# Side-chain swaps in a nanobody against a DUF1330 protein

The target is a DUF1330 domain-containing protein from unclassified Paracoccaceae.

Target sequence: MSKVVCIVTYKEITDQAKLAAYAAMAPATVEKYGGQFLARGYPVALRESGQQERTVVGIWESIDVALQWYESPEYKECLEVLGDGALHDIKFLDHI

Starting nanobody, numbered sequentially along the chain: QVQLVESGGGLVQAGDSLRLSCAASGRTVSFWLMGWFRQAPGKERERVASILLPGDKTDYADSVKGRFTISRDNAKRTLYLQMNTLKPEDTAVYYCAAWDDDDNEYWGQGTQVTVSS

This is the structural model for those sequences.
């Protein structure tokens, strides 16, 4: 069972207050469920069709652990706080 | 250490204008979101205005749209709130806030704005 990389991009941001409230809570849930941050921020360089979107990259011991986090009560509360404030694009890939 | 320091508050009459400033000092960090919040006695703190630092997209509470304008000066590391046509309902302590790339929150000490009728 391989480690899993989770890649989150923030697409449309339509309510900055909801996004701020989400940002205050969500990182702790990643750490609680064994995730580690590899990168967070806006792109330092763009090529081709790259978009200037805030991107967060985390790593997990397995897809099962990553999904335990995503489906956790704590993270679901974060998603409720976010509401329609931003559009997430979330992908999980096997780490090589 | 990062510090946010507000200034520009005071006592004014209804209809007057004020400009609040928030200077960031100490260790240089990259903020992706900054904003102004306010809290009146006995009420919950509310977002007044905010700005995404890449692209300068603004967001306002409905109660202040058309009267308040958020802006920034990146070279001076300063955030502004221009408050026009002030109403007694705008009386509150106004706080500056910012979020860095690691989602650490930073808050200023607040500045009092009092609007008499």
């Amino acid at each position: 069972m391989s480690k899993v990389v989770c890649i989150v991009t923030y697409k449309e941001i339509t309510d900055q207050a909801k996004l701020a409230a989400y940002a205050a809570m969500a990182p702790a849930t990643v750490e609680k469920y064994g995730g580690q941050f590899l990168a967070r921020g806006y792109p330092v360089a763009l090529r081709e069709s790259g978009q200037q979107e805030r991107t967060v990259v985390g790593i997990w011991e397995s897809i099962d652990v990553a999904l335990q986090w995503y489906e956790s009560p704590e993270y679901k509360e974060c998603l409720e706080v976010l509401g329609d404030g931003a559009l997430h694009d979330i992908k999980f890939l096997d780490h090589i | 250490q990062v510090q946010l320091v507000e200034s520009g508050g005071g006592l004014v009459q209804a209809g007057d204008s004020l400009r609040l400033s928030c200077a960031a000092s100490g260790r240089t960090v990259s903020f992706w979101l900054m904003g102004w919040f306010r809290q009146a006695p006995g009420k919950e703190r509310e977002r007044v205005a905010s700005i995404l630092l890449p692209g300068d997209k603004t967001d306002y509470a409905d109660s202040v749209k058309g009267r308040f304008t958020i802006s920034r000066d990146n070279a001076k590391r300063t955030l502004y709130l221009q408050m026009n046509t002030l109403k007694p309902e705008d009386t509150a302590v106004y706080y500056c806030a910012a979020w860095d790339d690691d989602d650490n929150e930073y808050w200023g000490q607040g500045t009092q704005v009092t609007v008499s009728s």

All structures and binding outcomes here come from prediction; none has been measured.

## 1. D103→N

Swapping D103→N in the nanobody's CDR3 sends computed binding down. The aspartate rests against target A23 and P27 and forms salt bridges with target R40 and R54. Asparagine hydrogen-bonds to R54 and the A23 backbone, but it cannot form a salt bridge, and neighbouring binder D102 loses its backbone hydrogen bond to R40. Since the two side chains are nearly the same size, the missing charge is the likely cause.

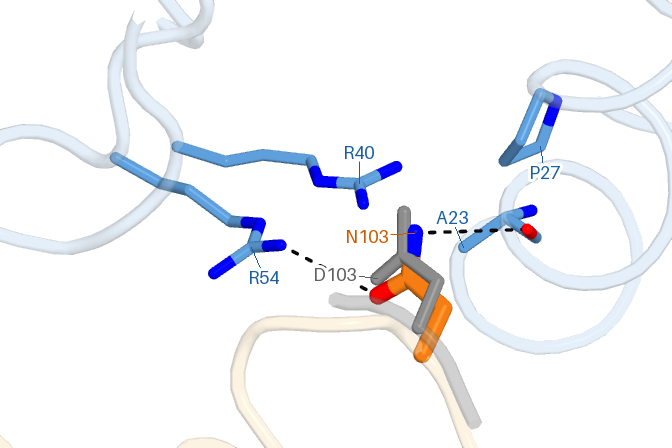
D103→N, with the old side chain in gray, the new one in orange and target A23, P27, R40 and R54 in blue. Here and below, any dashes link polar atoms that lie close in one sampled model; the description keeps to bonds found in a majority of the models.

## 2. D59→V

The CDR2 mutant D59→V comes out far behind in the prediction. Binder D59 lies against target Q16 and hydrogen-bonds to its backbone, though it also sits near the like charge of target D15. Valine removes that repulsion, yet the model can no longer place the nanobody reliably. The hydrogen bond, which a valine side chain cannot make, probably matters more than the nearby charge.

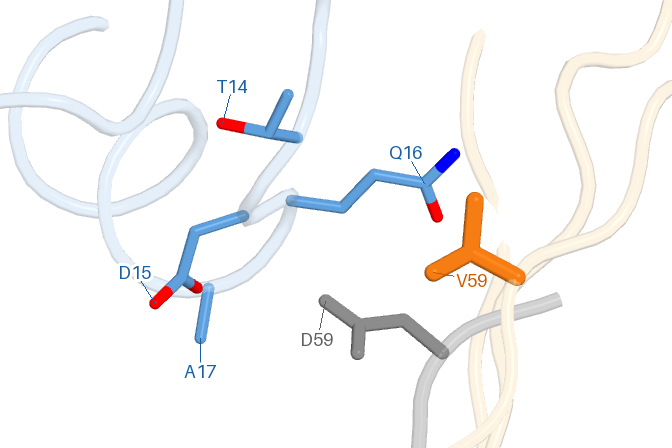
D59→V beside target T14, D15, Q16 and A17.

## 3. D103→Q

D103→Q is expected to reduce affinity. Glutamine still touches target P27, but the salt bridges to target R40 and R54 disappear. The rest of CDR3 is affected too: binder D101 moves its backbone hydrogen bond from R54 to R40, and binder D102 loses its hydrogen bond and salt bridge to R40. Both neutral amides fall short, which suggests that this arginine pair prefers an acid.

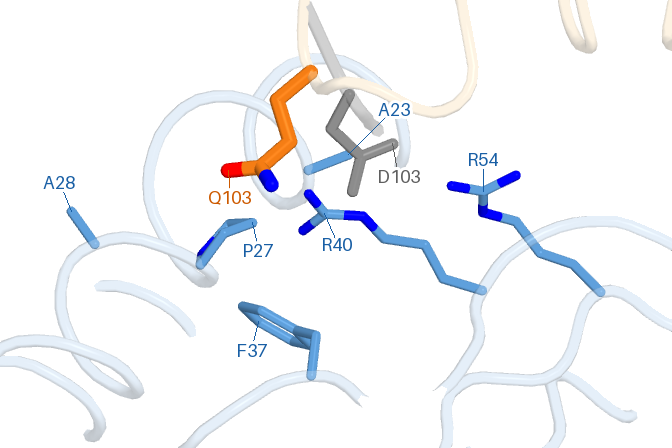
D103→Q with target residues including A23, P27, R40 and R54.

## 4. L33→V

With L33→V in CDR1, the nanobody is much less likely to bind, by the model. Leucine reaches Q16 and A20 on the target helix, whereas the valine mutant has no dependable docking position. Valine is also hydrophobic, but it is shorter and branches next to the backbone, so it may be unable to span the gap.

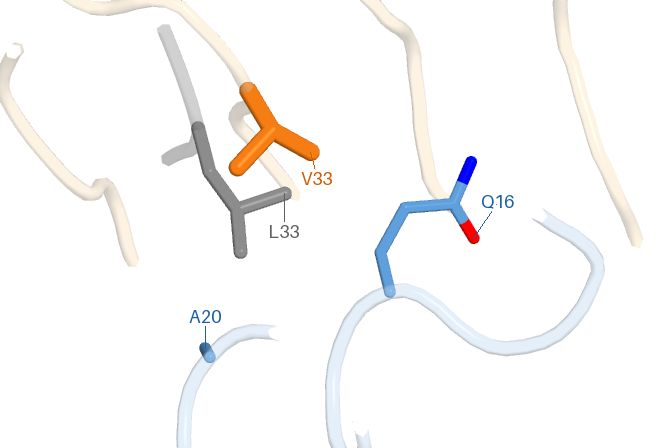
L33→V next to target Q16 and A20.

## 5. S50→A

Computed binding drops sharply for S50→A. This CDR2 serine touches target Q16 and hydrogen-bonds to it, and with alanine the predicted complex becomes uncertain. The swap removes only a hydroxyl, which points to that hydrogen bond as an important anchor.

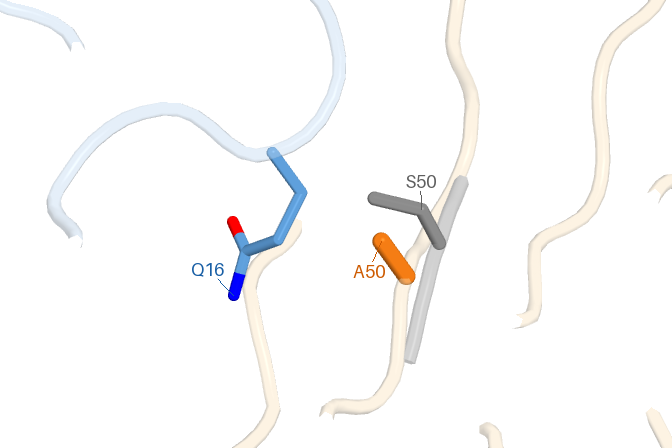
S50→A beside target Q16.

## 6. W32→D

W32→D is far inferior by the score. In the parent sequence, this CDR1 tryptophan spreads across target L19, A23, Y42 and R54; with aspartate, no convincing arrangement emerges. An acid could in principle pair with R54, but it presumably cannot replace a broad ring covering a largely nonpolar patch.

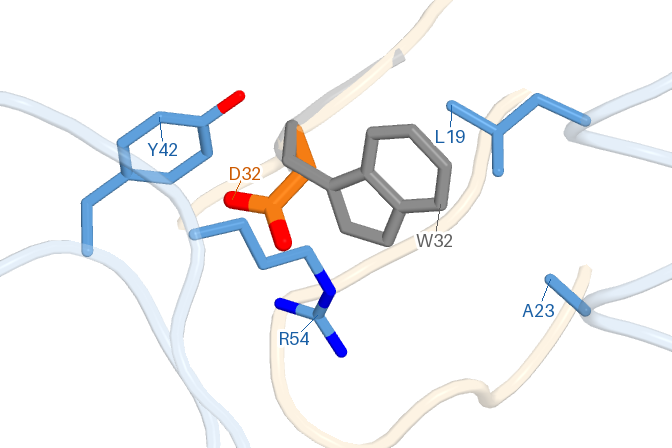
W32→D laid onto the parent's pose, with target L19, A23, Y42 and R54.

## 7. D59→N

The model puts D59→N far behind the parent sequence. Asparagine keeps roughly the shape of the aspartate that hydrogen-bonds to the target Q16 backbone, without its charge near target D15. Even so, the binding mode is left unresolved. Taken with the valine result, this suggests that the site needs the carboxylate itself, a stronger hydrogen-bond acceptor than an amide.

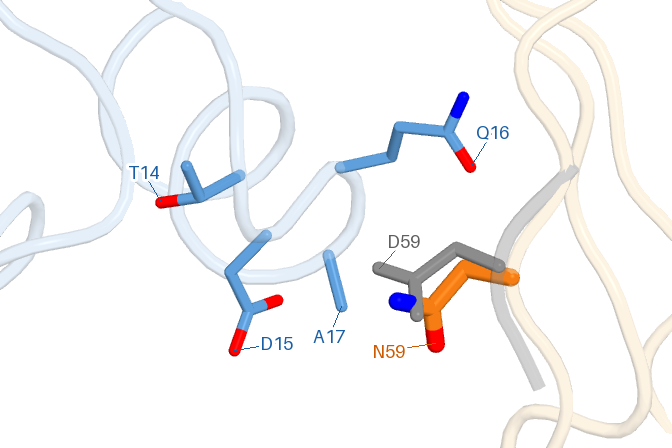
D59→N near target T14, D15, Q16 and A17.

## 8. T58→K

T58→K leaves computed binding about the same and is not carried forward. Threonine and lysine alike only graze target Q16 from this CDR2 position. A side chain so little involved can apparently change length and charge at little cost, even right beside the sensitive binder D59.

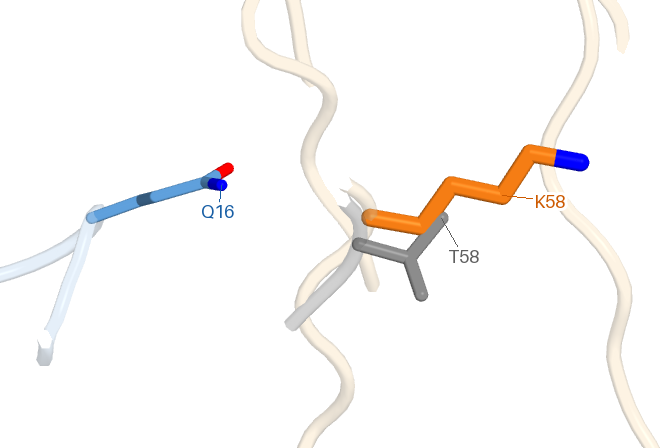
T58→K with target Q16.

## 9. I51→Y

A large loss of affinity is expected from I51→Y. Binder I51, in CDR2, hydrogen-bonds to target Q16 through its backbone, and the tyrosine mutant cannot be docked with confidence. That contact alone doesn't explain the result, since tyrosine has the same backbone. The larger ring may distort the strand that presents it.

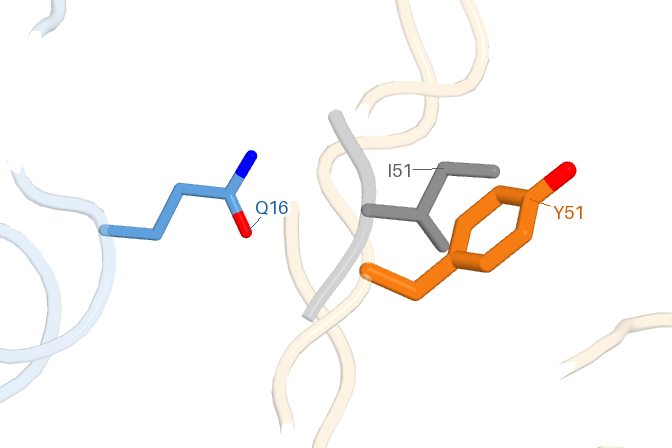
I51→Y near target Q16.

## 10. P54→V

P54→V comes out ahead in the prediction and becomes the parent sequence. The CDR2 proline touches target Y42, while valine keeps that contact and also reaches target Q52, although binder W32 slips away from target A23. The gain may come from fuller coverage of these target loops, or from freeing the backbone from proline's ring.

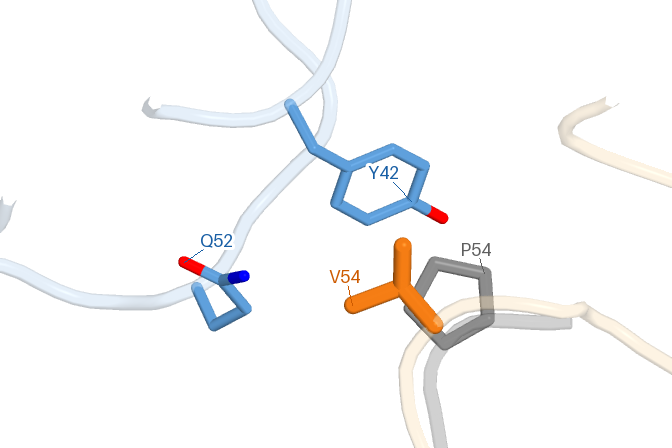
P54→V against target Y42 and Q52.

## 11. D102→E

By the score, D102→E is about level with the new parent sequence, so aspartate stays. Glutamate keeps this CDR3 position's backbone hydrogen bond and close contact with target R40 but gives up the salt bridge. That particular ion pair therefore seems to contribute little.

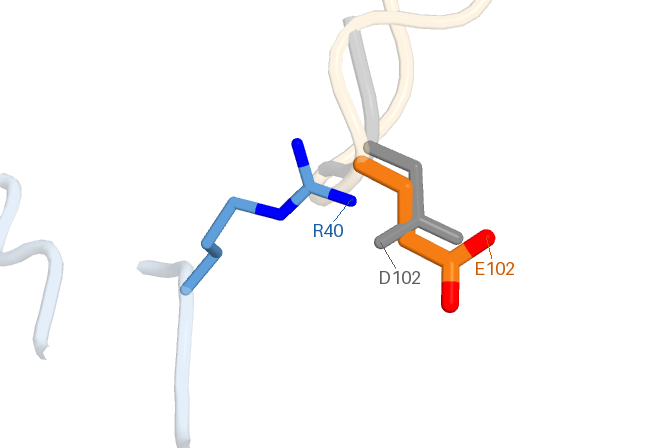
D102→E beside target R40.

## 12. W99→L

Computed binding goes up with W99→L, and the swap joins V54 in the parent sequence. Both tryptophan and leucine sit against target A20 from CDR3, so the contacts offer no clear explanation. One possibility is that the smaller side chain fits more comfortably against the helix.

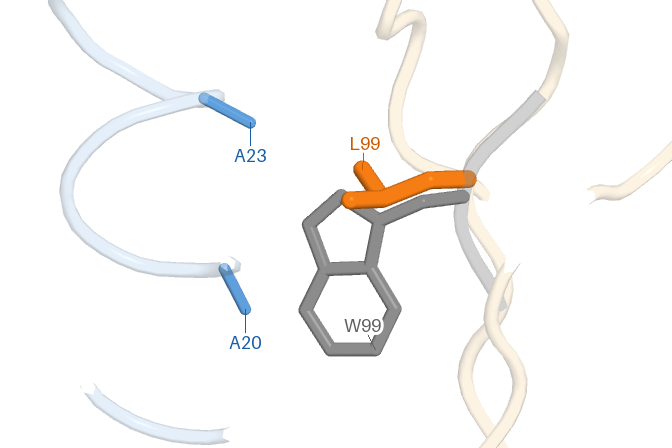
W99→L facing target A20 and A23.

## 13. L33→F

L33→F is superior by the score and is carried forward with V54 and L99. Phenylalanine meets target Q16 and A20 just as leucine does, but its surroundings shift. Binder W32 regains target A23, and binder L99 and E105 both reach target A24. In exchange, binder K57 loses its hydrogen bond to the target I13 backbone, and binder S50 sits less snugly against Q16 while keeping its hydrogen bond.

Given the result for valine, position 33 appears to reward a larger hydrophobic side chain, perhaps because it seats the neighbouring residues better along the helix.

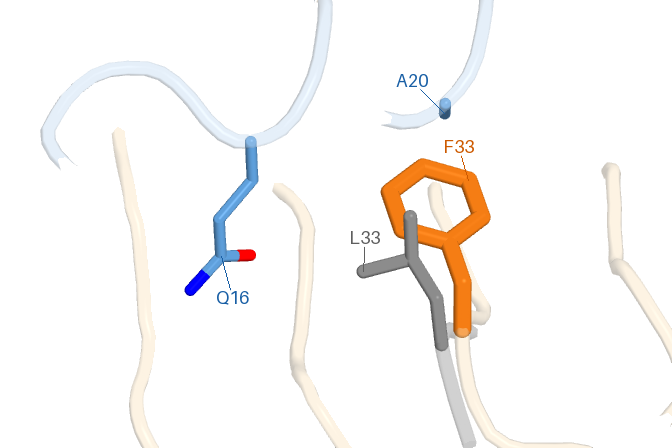
L33→F against target Q16 and A20.

## 14. S50→Y

The S50→Y mutant is far less likely to bind, by the model. Serine's hydrogen bond to target Q16 gives way to a complex with no trustworthy geometry. Tyrosine has a hydroxyl too, but carries it at the far end of a bulky ring, probably overshooting Q16 and crowding the site.

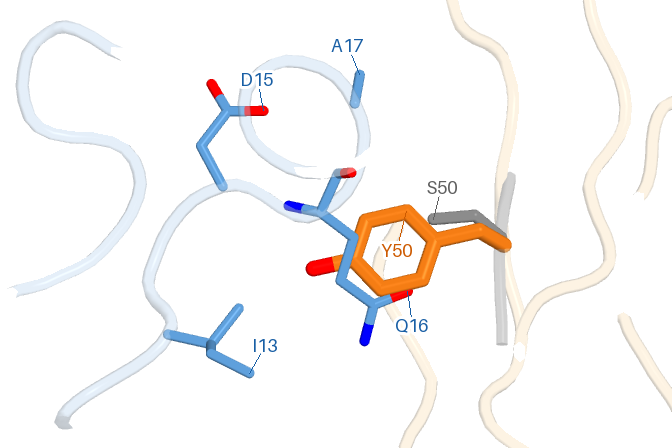
S50→Y laid onto the parent's pose, with target I13, D15, Q16 and A17.

## 15. T58→S

T58→S makes no real difference to the prediction, and the parent sequence keeps threonine. Serine, like threonine, makes only glancing contact with target Q16. With both a longer and a shorter side chain tolerated, this position looks peripheral to recognition.

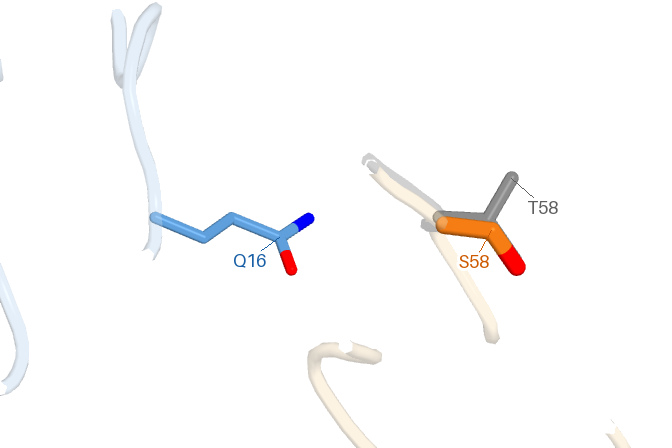
T58→S with target Q16.

## 16. L52→S

L52→S sends computed binding steeply down. The CDR2 leucine nestles against target I13 and Q16, and with serine the model finds no secure placement. A small polar group probably leaves the hydrophobic I13 without a partner and removes support from Q16.

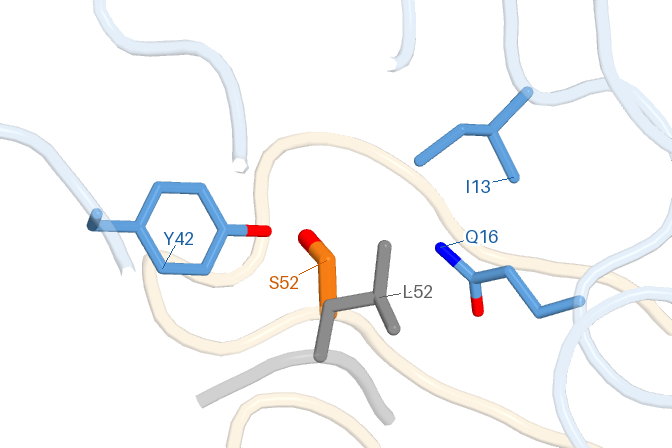
L52→S near target I13, Q16 and Y42.

## 17. L52→F

L52→F comes out behind in the prediction, though by less than the serine mutant. Phenylalanine keeps target I13 and Q16 and adds target L19, while the binder's framework F37 now touches target A17. These gains don't account for the decline. The rigid ring may strain a space that suits leucine, and a design that touches more of the target does not necessarily fit it better.

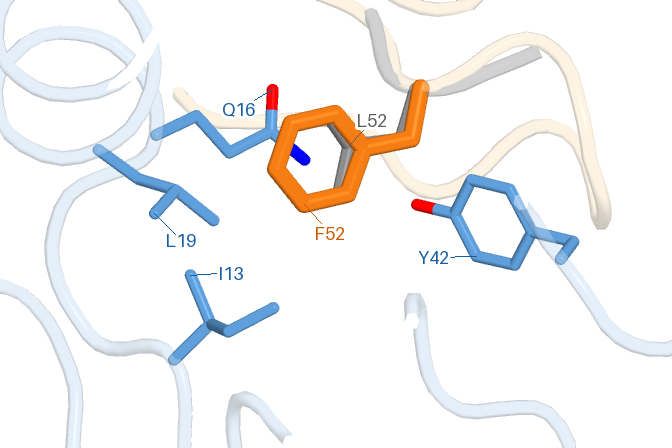
L52→F among target I13, Q16, L19 and Y42.

## 18. S50→V

S50→V is expected to reduce affinity greatly. Valine cannot make serine's hydrogen bond and only brushes target Q16. The damage spreads: binder I51 and D59 lose their hydrogen bonds to Q16 as well, and the return of binder K57's bond to the target I13 backbone does not make up for it. Alongside alanine and tyrosine, this suggests that position 50 must be both small and able to hydrogen-bond.

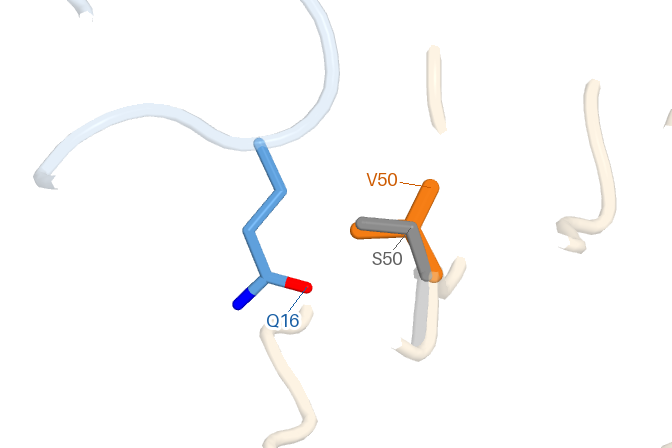
S50→V beside target Q16.

## The best design and what this target wants

The best design carries L33→F + P54→V + W99→L. It comes out far ahead of the starting nanobody in the prediction, and its interface is modelled with confidence.

Final sequence: QVQLVESGGGLVQAGDSLRLSCAASGRTVSFWFMGWFRQAPGKERERVASILLVGDKTDYADSVKGRFTISRDNAKRTLYLQMNTLKPEDTAVYYCAALDDDDNEYWGQGTQVTVSS

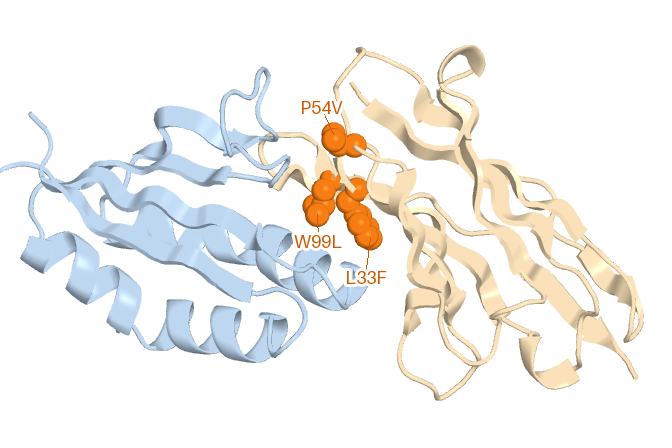
The final complex, with the target in pale blue, the nanobody in pale orange and the swapped side chains F33, V54 and L99 as orange spheres.

Above all, the predictions favor a precise polar grip on target Q16. Binder S50 and D59 supply it, together with the backbones of I51 and K57. Every replacement tried at 50, 51 or 59 is heavily penalized, so keep serine, isoleucine and aspartate there, even though D59 lies near another acid. Binder position 58 tolerates lysine or serine but gains nothing from either.

Around that grip, the model prefers hydrophobic side chains sized to each spot. On the binder, that means tryptophan at 32, phenylalanine at 33, leucine at 52 and 99, and valine at 54. Avoid small polar residues at 32 and 52 and a shorter side chain at 33. Bulk is no general remedy, since an aromatic ring outperforms leucine at 33 but trails it at 52 and 99.

Opposite target R40 and R54, the predictions favor an acidic CDR3. In the final model, binder D102 forms a salt bridge with R40 and binder D103 with R54, while binder D101 holds R54 through its backbone. Position 102 accepts either acid, but 103 is best left as aspartate, because both neutral amides lower predicted binding.